Shaping a minibinder against a clostridial N-acetyltransferase

The starting design is a helical minibinder of 75 residues, set against a RimJ/RimL family protein N-acetyltransferase from Clostridia.

Target sequence: MRTQGQLKIETERLLLMPMTYKFVSRMLEDDIRAYDEFAIKPNTEWPNVDIKEIMPILKEKLSNTAAPDGFLAWVFIDKANGCIIGDGGFKDKPNSSGQIDLGYGTIYSKRRQGYTFEAVQALVKWAFSQKNVKEITADCLINNDASYNLLIKLGMIEIKRDNEFIYFSLKTSE

Starting design: MTDEEFKEELKGMSPAELKEVRARLRRELAALEAEAADADDDDEDNRRRRATARRRLLFVAKSLIEEHGYQAAFQ

A model of the two together, with the target as the first chain:
């Protein structure tokens, strides 16, 4: 059988894989077979309400492709136990200025163990290796110190803030 | 109110206003789900109200993402 050409990123502790149309469709139908696609186990903390509420958006965007190109959401899988411990990725493909917009989340029980930084750093590195990516933007709530510190650690630069959010940018040096 | 009227009301809302609408809809959906767990699953009115709340939560998520950034929907 020819390999599927499925995009994945391996880190020290994690396997990152893009969500597929089939996976998101099954998640929306509460079909446990969704987890078989990644050979993983369900857990009680994932998906949370935030990622679940955007899955219809992901389904719509994924319906137009035979395979994900990596510019939408990914699952973060713990290699040690085969469970999803978070999700993250990008809003959409690079726009005409080469910008993509980053988002992420980690289940509560896995926070403060460096998993989020490990995953997001790998995504950022992958993204800058892609054609037409010149800038990654992100934001965090003004009182979300954990996200603020993570984005600073990634080397992102604060470009503005308002009463609710701090906005960040990271540009390729090229 | 129609879905289109609801979408129109979201236009121009700040992130805080959108998140307050989201919080209200999440509470409403949770209450409806609790009622469904205590009753027969064939309550058509409850099913319609849950479906409406879910569609409206999706509209709020779209507004947050499109107007205020992708991470805004996660926080």
């Amino acid at each position: 059988m020819r390999t599927q050409g499925q995009l994945k990123i391996e880190t020290e502790r994690l396997l990152l894989m893009p969500m597929t149309y089939k996976f998101v469709s099954r998640m929306l139908e509460d079909d446990i077979r969704a987890y078989d696609e990644f050979a993983i186990k369900p857990n009680t903390e994932w998906p949370n309400v935030d990622i679940k509420e955007i899955m219809p958006i992901l389904k719509e965007k994924l319906s137009n492709t035979a395979a994900p190109d990596g510019f939408l959401a990914w699952v973060f899988i713990d290699k040690a136990n085969g469970c999803i411990i978070g999700d993250g990725g990008f809003k959409d493909k690079p726009n005409s200025s080469g910008q993509i917009d980053l988002g992420y989340g980690t289940i509560y029980s896995k926070r403060r163990q460096g998993y989020t930084f490990e995953a997001v750093q790998a995504l950022v590195k992958w993204a800058f290796s892609q054609k037409n990516v010149k800038e990654i933007t992100a934001d965090c709530l003004i009182n979300n110190d954990a996200s603020y510190n993570l984005l600073i650690k990634l080397g992102m630069i604060e470009i503005k803030r308002d009463n609710e959010f701090i906005y960040f940018s990271l540009k390729t040096s090229e | 109110m129609t879905d289109e009227e609801f979408k129109e009301e979201l236009k121009g809302m700040s992130p805080a206003e959108l998140k307050e609408v989201r919080a209200r809809l999440r509470r409403e959906l949770a209450a409806l789900e609790a009622e469904a767990a205590d009753a027969d699953d064939d309550d058509e009115d409850n099913r319609r109200r849950r479906a409406t709340a879910r569609r409206r939560l999706l509209f709020v998520a779209k507004s947050l993402i499109e107007e205020h950034g992708y991470q805004a929907a996660f926080q």

Binder helices 2 and 3 lie against a helical stretch of the target, where binder Arg26 forms salt bridges with target Asp50 and Glu53. Helix 4 sets binder Tyr70 and Gln71 against the strands around target Gly103. All structures and binding effects here are model predictions, and experiments might show otherwise. Each variant is made from and compared with the baseline, the best design so far.

The predicted effect of Ile65→Thr with Gln71→Ile is reduced target engagement. Binder Thr65 trades packing on target Lys91 for a backbone hydrogen bond. Binder Ile71 gains packing but loses glutamine's hydrogen bond to the backbone of target Tyr104. That bond may matter, though neither mutation is tested alone. Both are dropped.

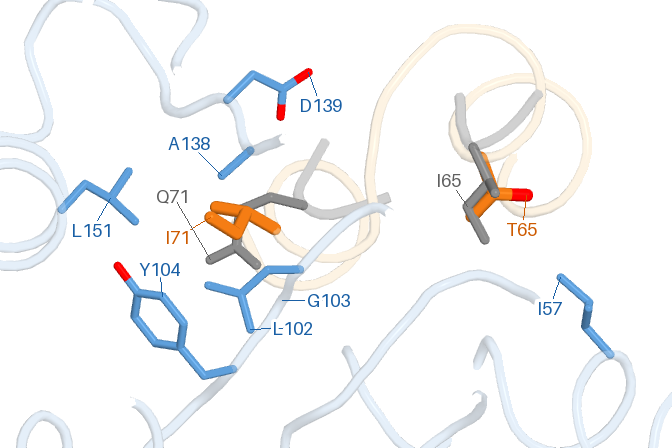
Ile65→Thr and Gln71→Ile near target Ile57, Tyr104 and Asp139, with old side chains gray, new ones orange and target residues blue. These views use one predicted model apiece and draw its polar contacts as dashes; some don't hold up in repeat predictions, and the text doesn't count them.

The expected effect of Leu57→Asn on affinity is severely detrimental. Leucine rests against target Glu53, and the shorter, polar asparagine may give poorer support. The variant cannot be placed reliably on the target, so its contacts are unknown. Leucine stays.

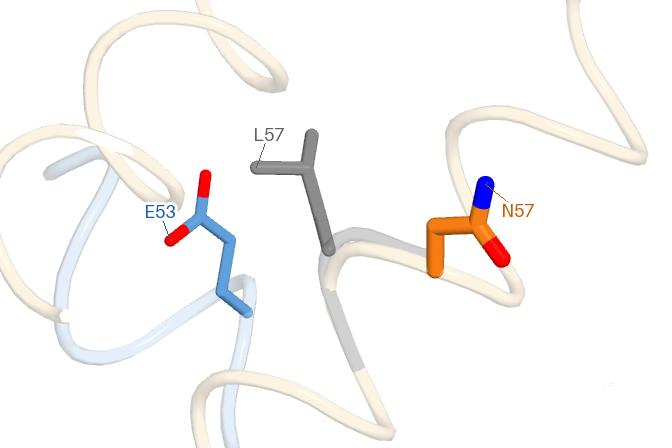
Leu57→Asn beside target Glu53, overlaid on the baseline pose.

The variant with Pro15→His and Gln75→Thr is predicted to bind about as well as the baseline. Binder His15 keeps contact with target Phe165 but not Glu164, while binder Thr75 keeps target Leu141 but loses the hydrogen bond to Asn144. The lost contacts seem dispensable or compensated, and the baseline stands.

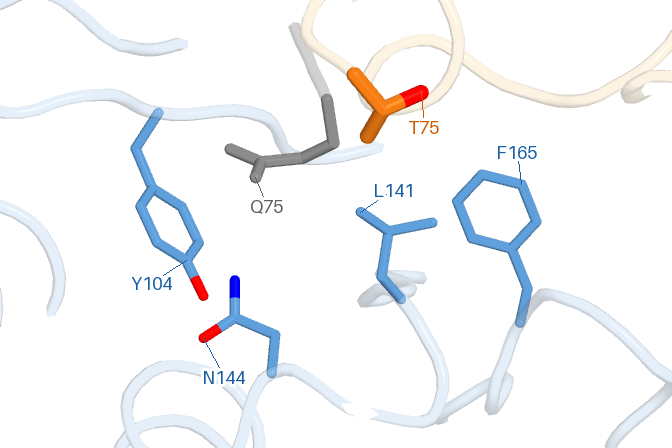
Gln75→Thr among target Tyr104, Leu141, Asn144 and Phe165.

For modelled binding, Arg26→Glu is very harmful. Arginine lies against target Val49 and pairs with Asp50 and Glu53, whereas the variant finds no dependable binding position. Glutamate probably turns attraction to this acidic patch into repulsion, and it is discarded.

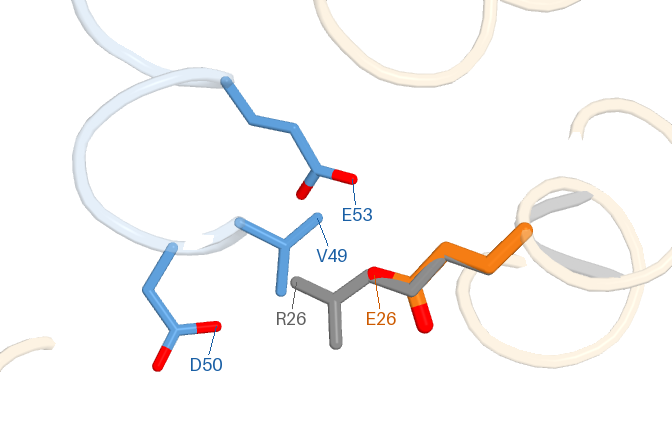
Arg26→Glu overlaid on the baseline pose near target Val49, Asp50 and Glu53.

With Phe74→Tyr, predicted engagement improves. Phenylalanine touches target Ile51 and Ile54. Tyrosine keeps the Ile54 contact, lies along target Gly103 to Gly105 and hydrogen bonds to Asp87. Its hydroxyl plausibly anchors the ring against the strands by donating to that carboxylate. This variant becomes the baseline.

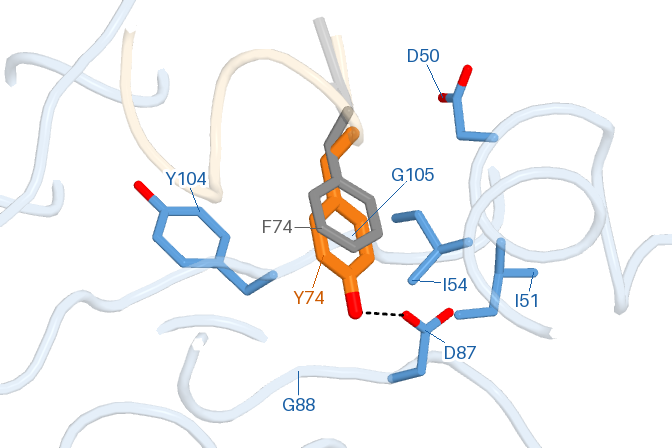
Phe74→Tyr among target Ile51, Ile54, Asp87 and Tyr104.

The computed effect on affinity of Pro15→Ala with Tyr70→Phe is beneficial. Binder Ala15 still touches target Phe165 and gains a backbone hydrogen bond to Glu164, perhaps through the amide hydrogen that proline lacks. Binder Phe70 loses target Ile54 but keeps its seat on Gly89 to Lys91, Leu102 and Gly103, so the hydroxyl seems unnecessary. The credit cannot be divided, and both mutations carry forward.

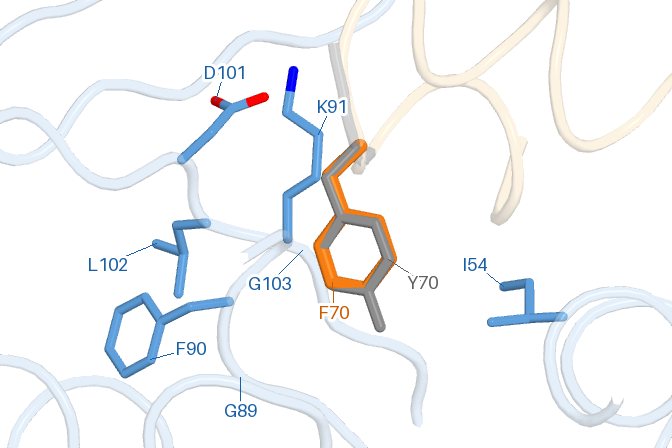
Tyr70→Phe near target Ile54, Phe90, Lys91 and Gly103.

The variant with Arg22→Glu and Arg26→Glu is predicted to be a far weaker binder. Binder Arg22 only grazes target Asp50 and Glu53, while binder Arg26 forms salt bridges with both. Those bridges vanish and both new carboxylates sit near target Glu53, which suggests repulsion. The arginines remain.

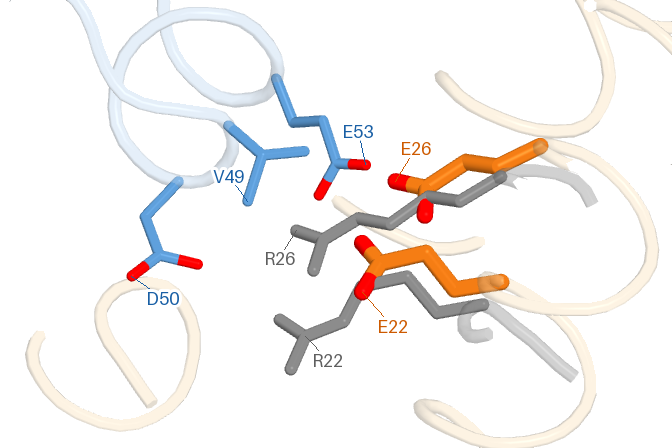
Arg22→Glu and Arg26→Glu facing target Val49, Asp50 and Glu53.

For binding, Phe70→Lys with Tyr74→Pro is expected to be very harmful. Both rings that lie on the target's strands are removed, and no trustworthy complex emerges. Lysine offers no flat packing face and proline may distort helix 4, so either could be responsible. Neither is kept.

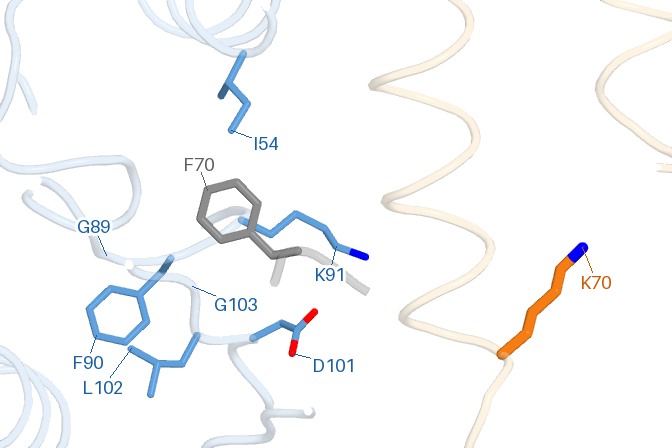
Phe70→Lys overlaid on the baseline pose near target Phe90, Lys91 and Gly103.

Arg47→Ala leaves predicted engagement comparable to the baseline. Neither side chain at this helix 3 position makes lasting contact with the target, which likely explains the indifference. The mutation is not adopted.

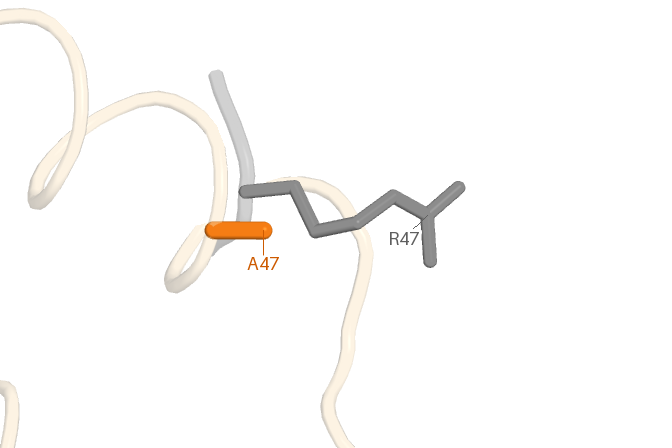
Arg47→Ala, with no target residue near enough to draw.

The modelled effect of Ile65→Lys with Ala73→Gly on affinity is strongly detrimental. In the baseline, binder Ile65 touches target Lys91 and binder Ala73 touches target Ile54, but the variant's placement is uncertain. Lysine may repel its like-charged neighbour, and glycine may loosen helix 4. Both are set aside.

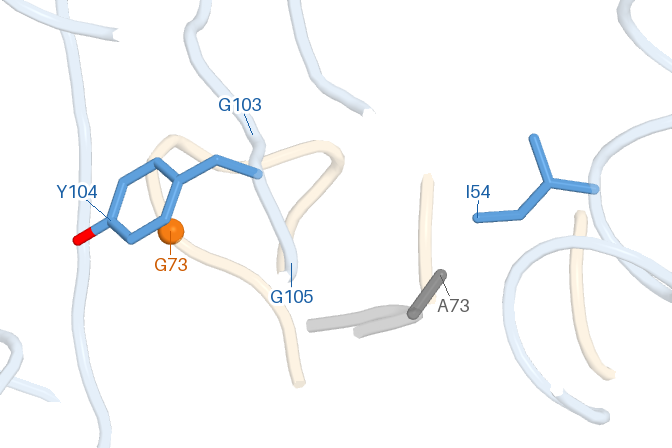
Ala73→Gly overlaid on the baseline pose near target Ile54 and Gly103 to Gly105.

The Ala61→Tyr variant is predicted to bind more weakly. Alanine, in helix 3, just brushes target Glu53 and Ile57, while tyrosine presses on Asp50 and Glu53 and hydrogen bonds to Asp50. Binder Arg22 gains a salt bridge, but binder Arg26 loses its bridge to target Glu53 and binder Tyr74 leaves target Ile54. The large ring seems to disturb more than it adds, and alanine stays.

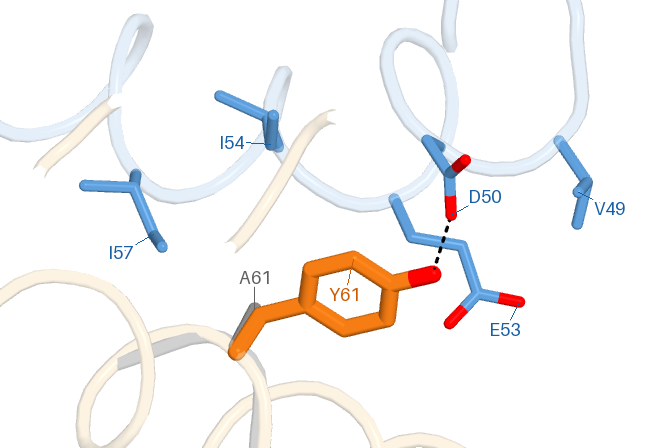
Ala61→Tyr beside target Asp50, Glu53, Ile54 and Ile57.

For computed binding, Tyr74→Phe is harmful. The ring returns to target Ile51 and Ile54, giving up the strands and the hydrogen bond to Asp87, and binder Phe70 loses some packing too. This reversal supports the idea of the hydroxyl as an anchor. Tyrosine is retained.

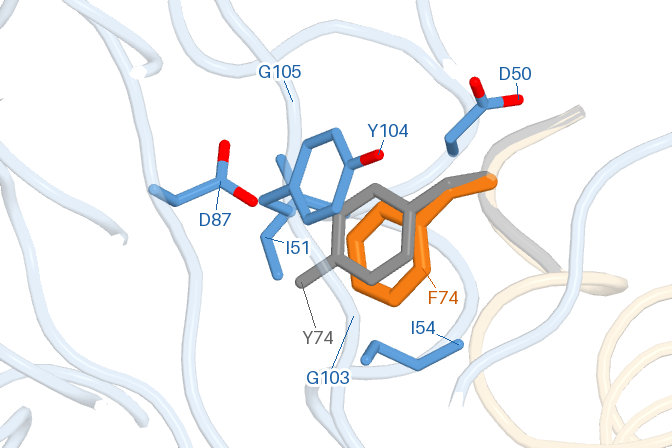
Tyr74→Phe among target Ile51, Ile54, Asp87 and Tyr104.

Ala61→Glu sharply reduces predicted engagement. Where alanine makes only light contact, glutamate lies against target Glu53, bringing two negative charges together. Repulsion probably compounds the crowding suggested by tyrosine here. The baseline is unchanged.

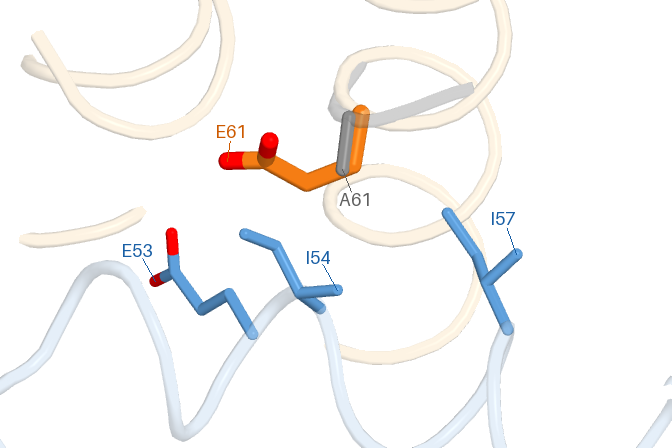
Ala61→Glu beside target Glu53, Ile54 and Ile57.

The expected effect on affinity of Leu57→Val with Lys62→Val is detrimental. The valines still touch target Glu53 and Ile57, respectively, but the salt bridge from binder Lys62 to target Glu60 is gone. That loss, or valine's poor fit to a helical backbone, could explain the result. The pair is dropped.

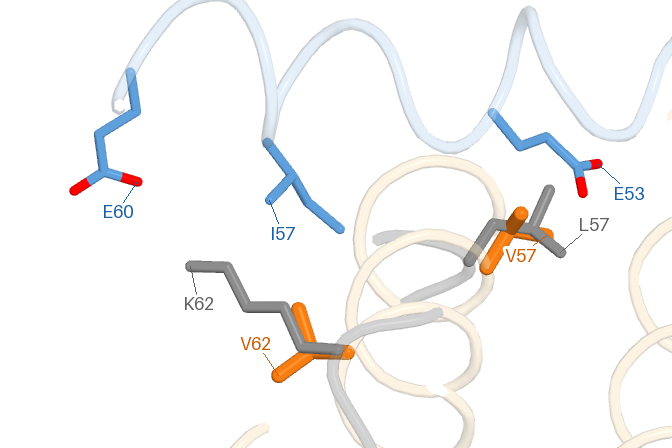
Leu57→Val and Lys62→Val along target Glu53, Ile57 and Glu60.

The variant with Ala16→Ser and Lys19→Phe is a stronger predicted binder than the baseline. In helix 2, binder Ser16 keeps the backbone hydrogen bond to target Glu164 and adds one from its side chain. Binder Phe19 rests on target Leu141, a nonpolar partner that lysine hardly reaches. Either change may supply the gain, and both join the baseline.

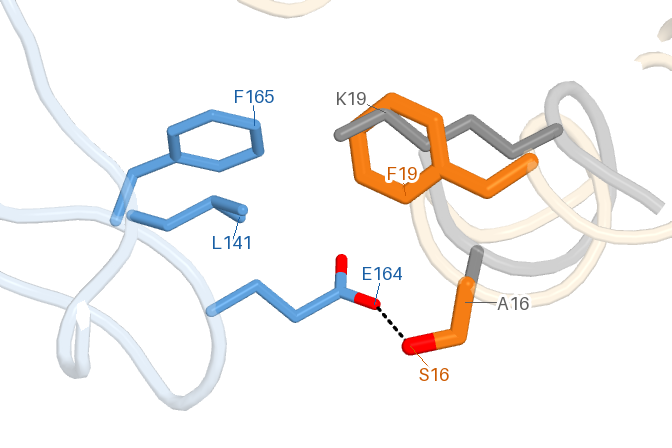
Ala16→Ser and Lys19→Phe near target Leu141, Glu164 and Phe165.

For modelled binding, Ala15→Pro with Phe19→Lys is harmful. Binder Pro15 loses the backbone hydrogen bond to target Glu164, and binder Lys19 makes only glancing contact with target Leu141. At least one of these interactions appears useful, so the baseline holds.

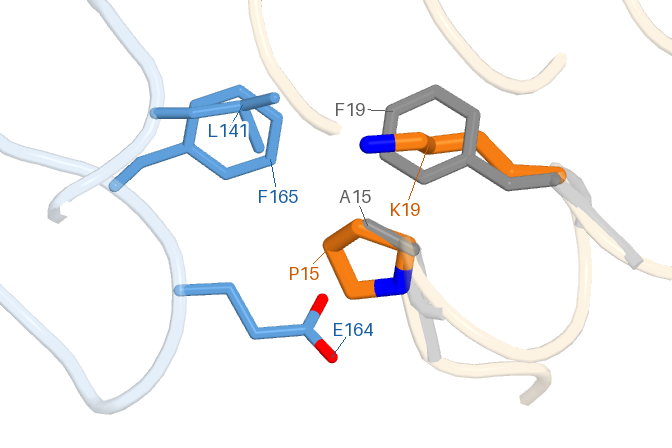
Ala15→Pro and Phe19→Lys near target Leu141, Glu164 and Phe165.

With Ile65→Glu, predicted engagement is greatly reduced. Glutamate preserves isoleucine's contact with target Lys91, adds a backbone hydrogen bond to it and forms a salt bridge with target Lys61. Packing around binder helix 4 shifts, with both gains and losses, but the contacts do not explain so large a decline. Isoleucine stays.

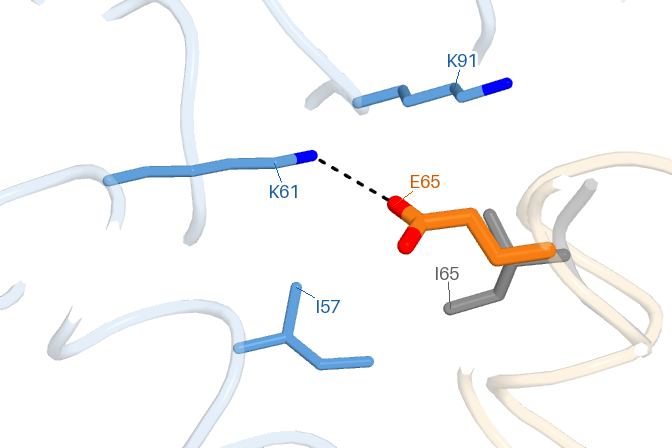
Ile65→Glu among target Ile57, Lys61 and Lys91.

The best design overall carries Pro15→Ala, Ala16→Ser, Lys19→Phe, Tyr70→Phe and Phe74→Tyr. It is predicted to bind far better than the starting design, and its interface is modelled with confidence.

Final design: MTDEEFKEELKGMSASELFEVRARLRRELAALEAEAADADDDDEDNRRRRATARRRLLFVAKSLIEEHGFQAAYQ

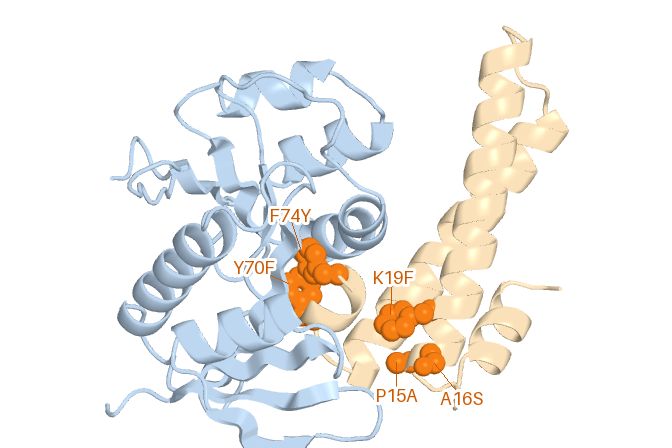
The final complex, with the target pale blue, the binder pale orange and side chains that differ from the start as orange spheres.

The predictions favor a binder that lays aromatic rings from helix 4 on the target's strands. The clearest preference is for tyrosine at binder position 74, where it can hydrogen bond to target Asp87. Facing target Asp50 and Glu53, they favor a positive arginine at binder position 26, leucine at 57 and a small alanine at 61. Isoleucine is favored at binder position 65, against target Lys91.

Paired mutations give more tentative support to binder Phe70 and Gln71 on the strands, binder Lys62 opposite target Glu60, binder Ala15 and Ser16 as hydrogen bond partners for target Glu164, and binder Phe19 on target Leu141. The predictions disfavor acidic side chains near target Glu53, bulk at binder position 61, charge at 65 and removal of the helix 4 rings. They also show that a new hydrogen bond or salt bridge is best judged together with what happens to the contacts around it.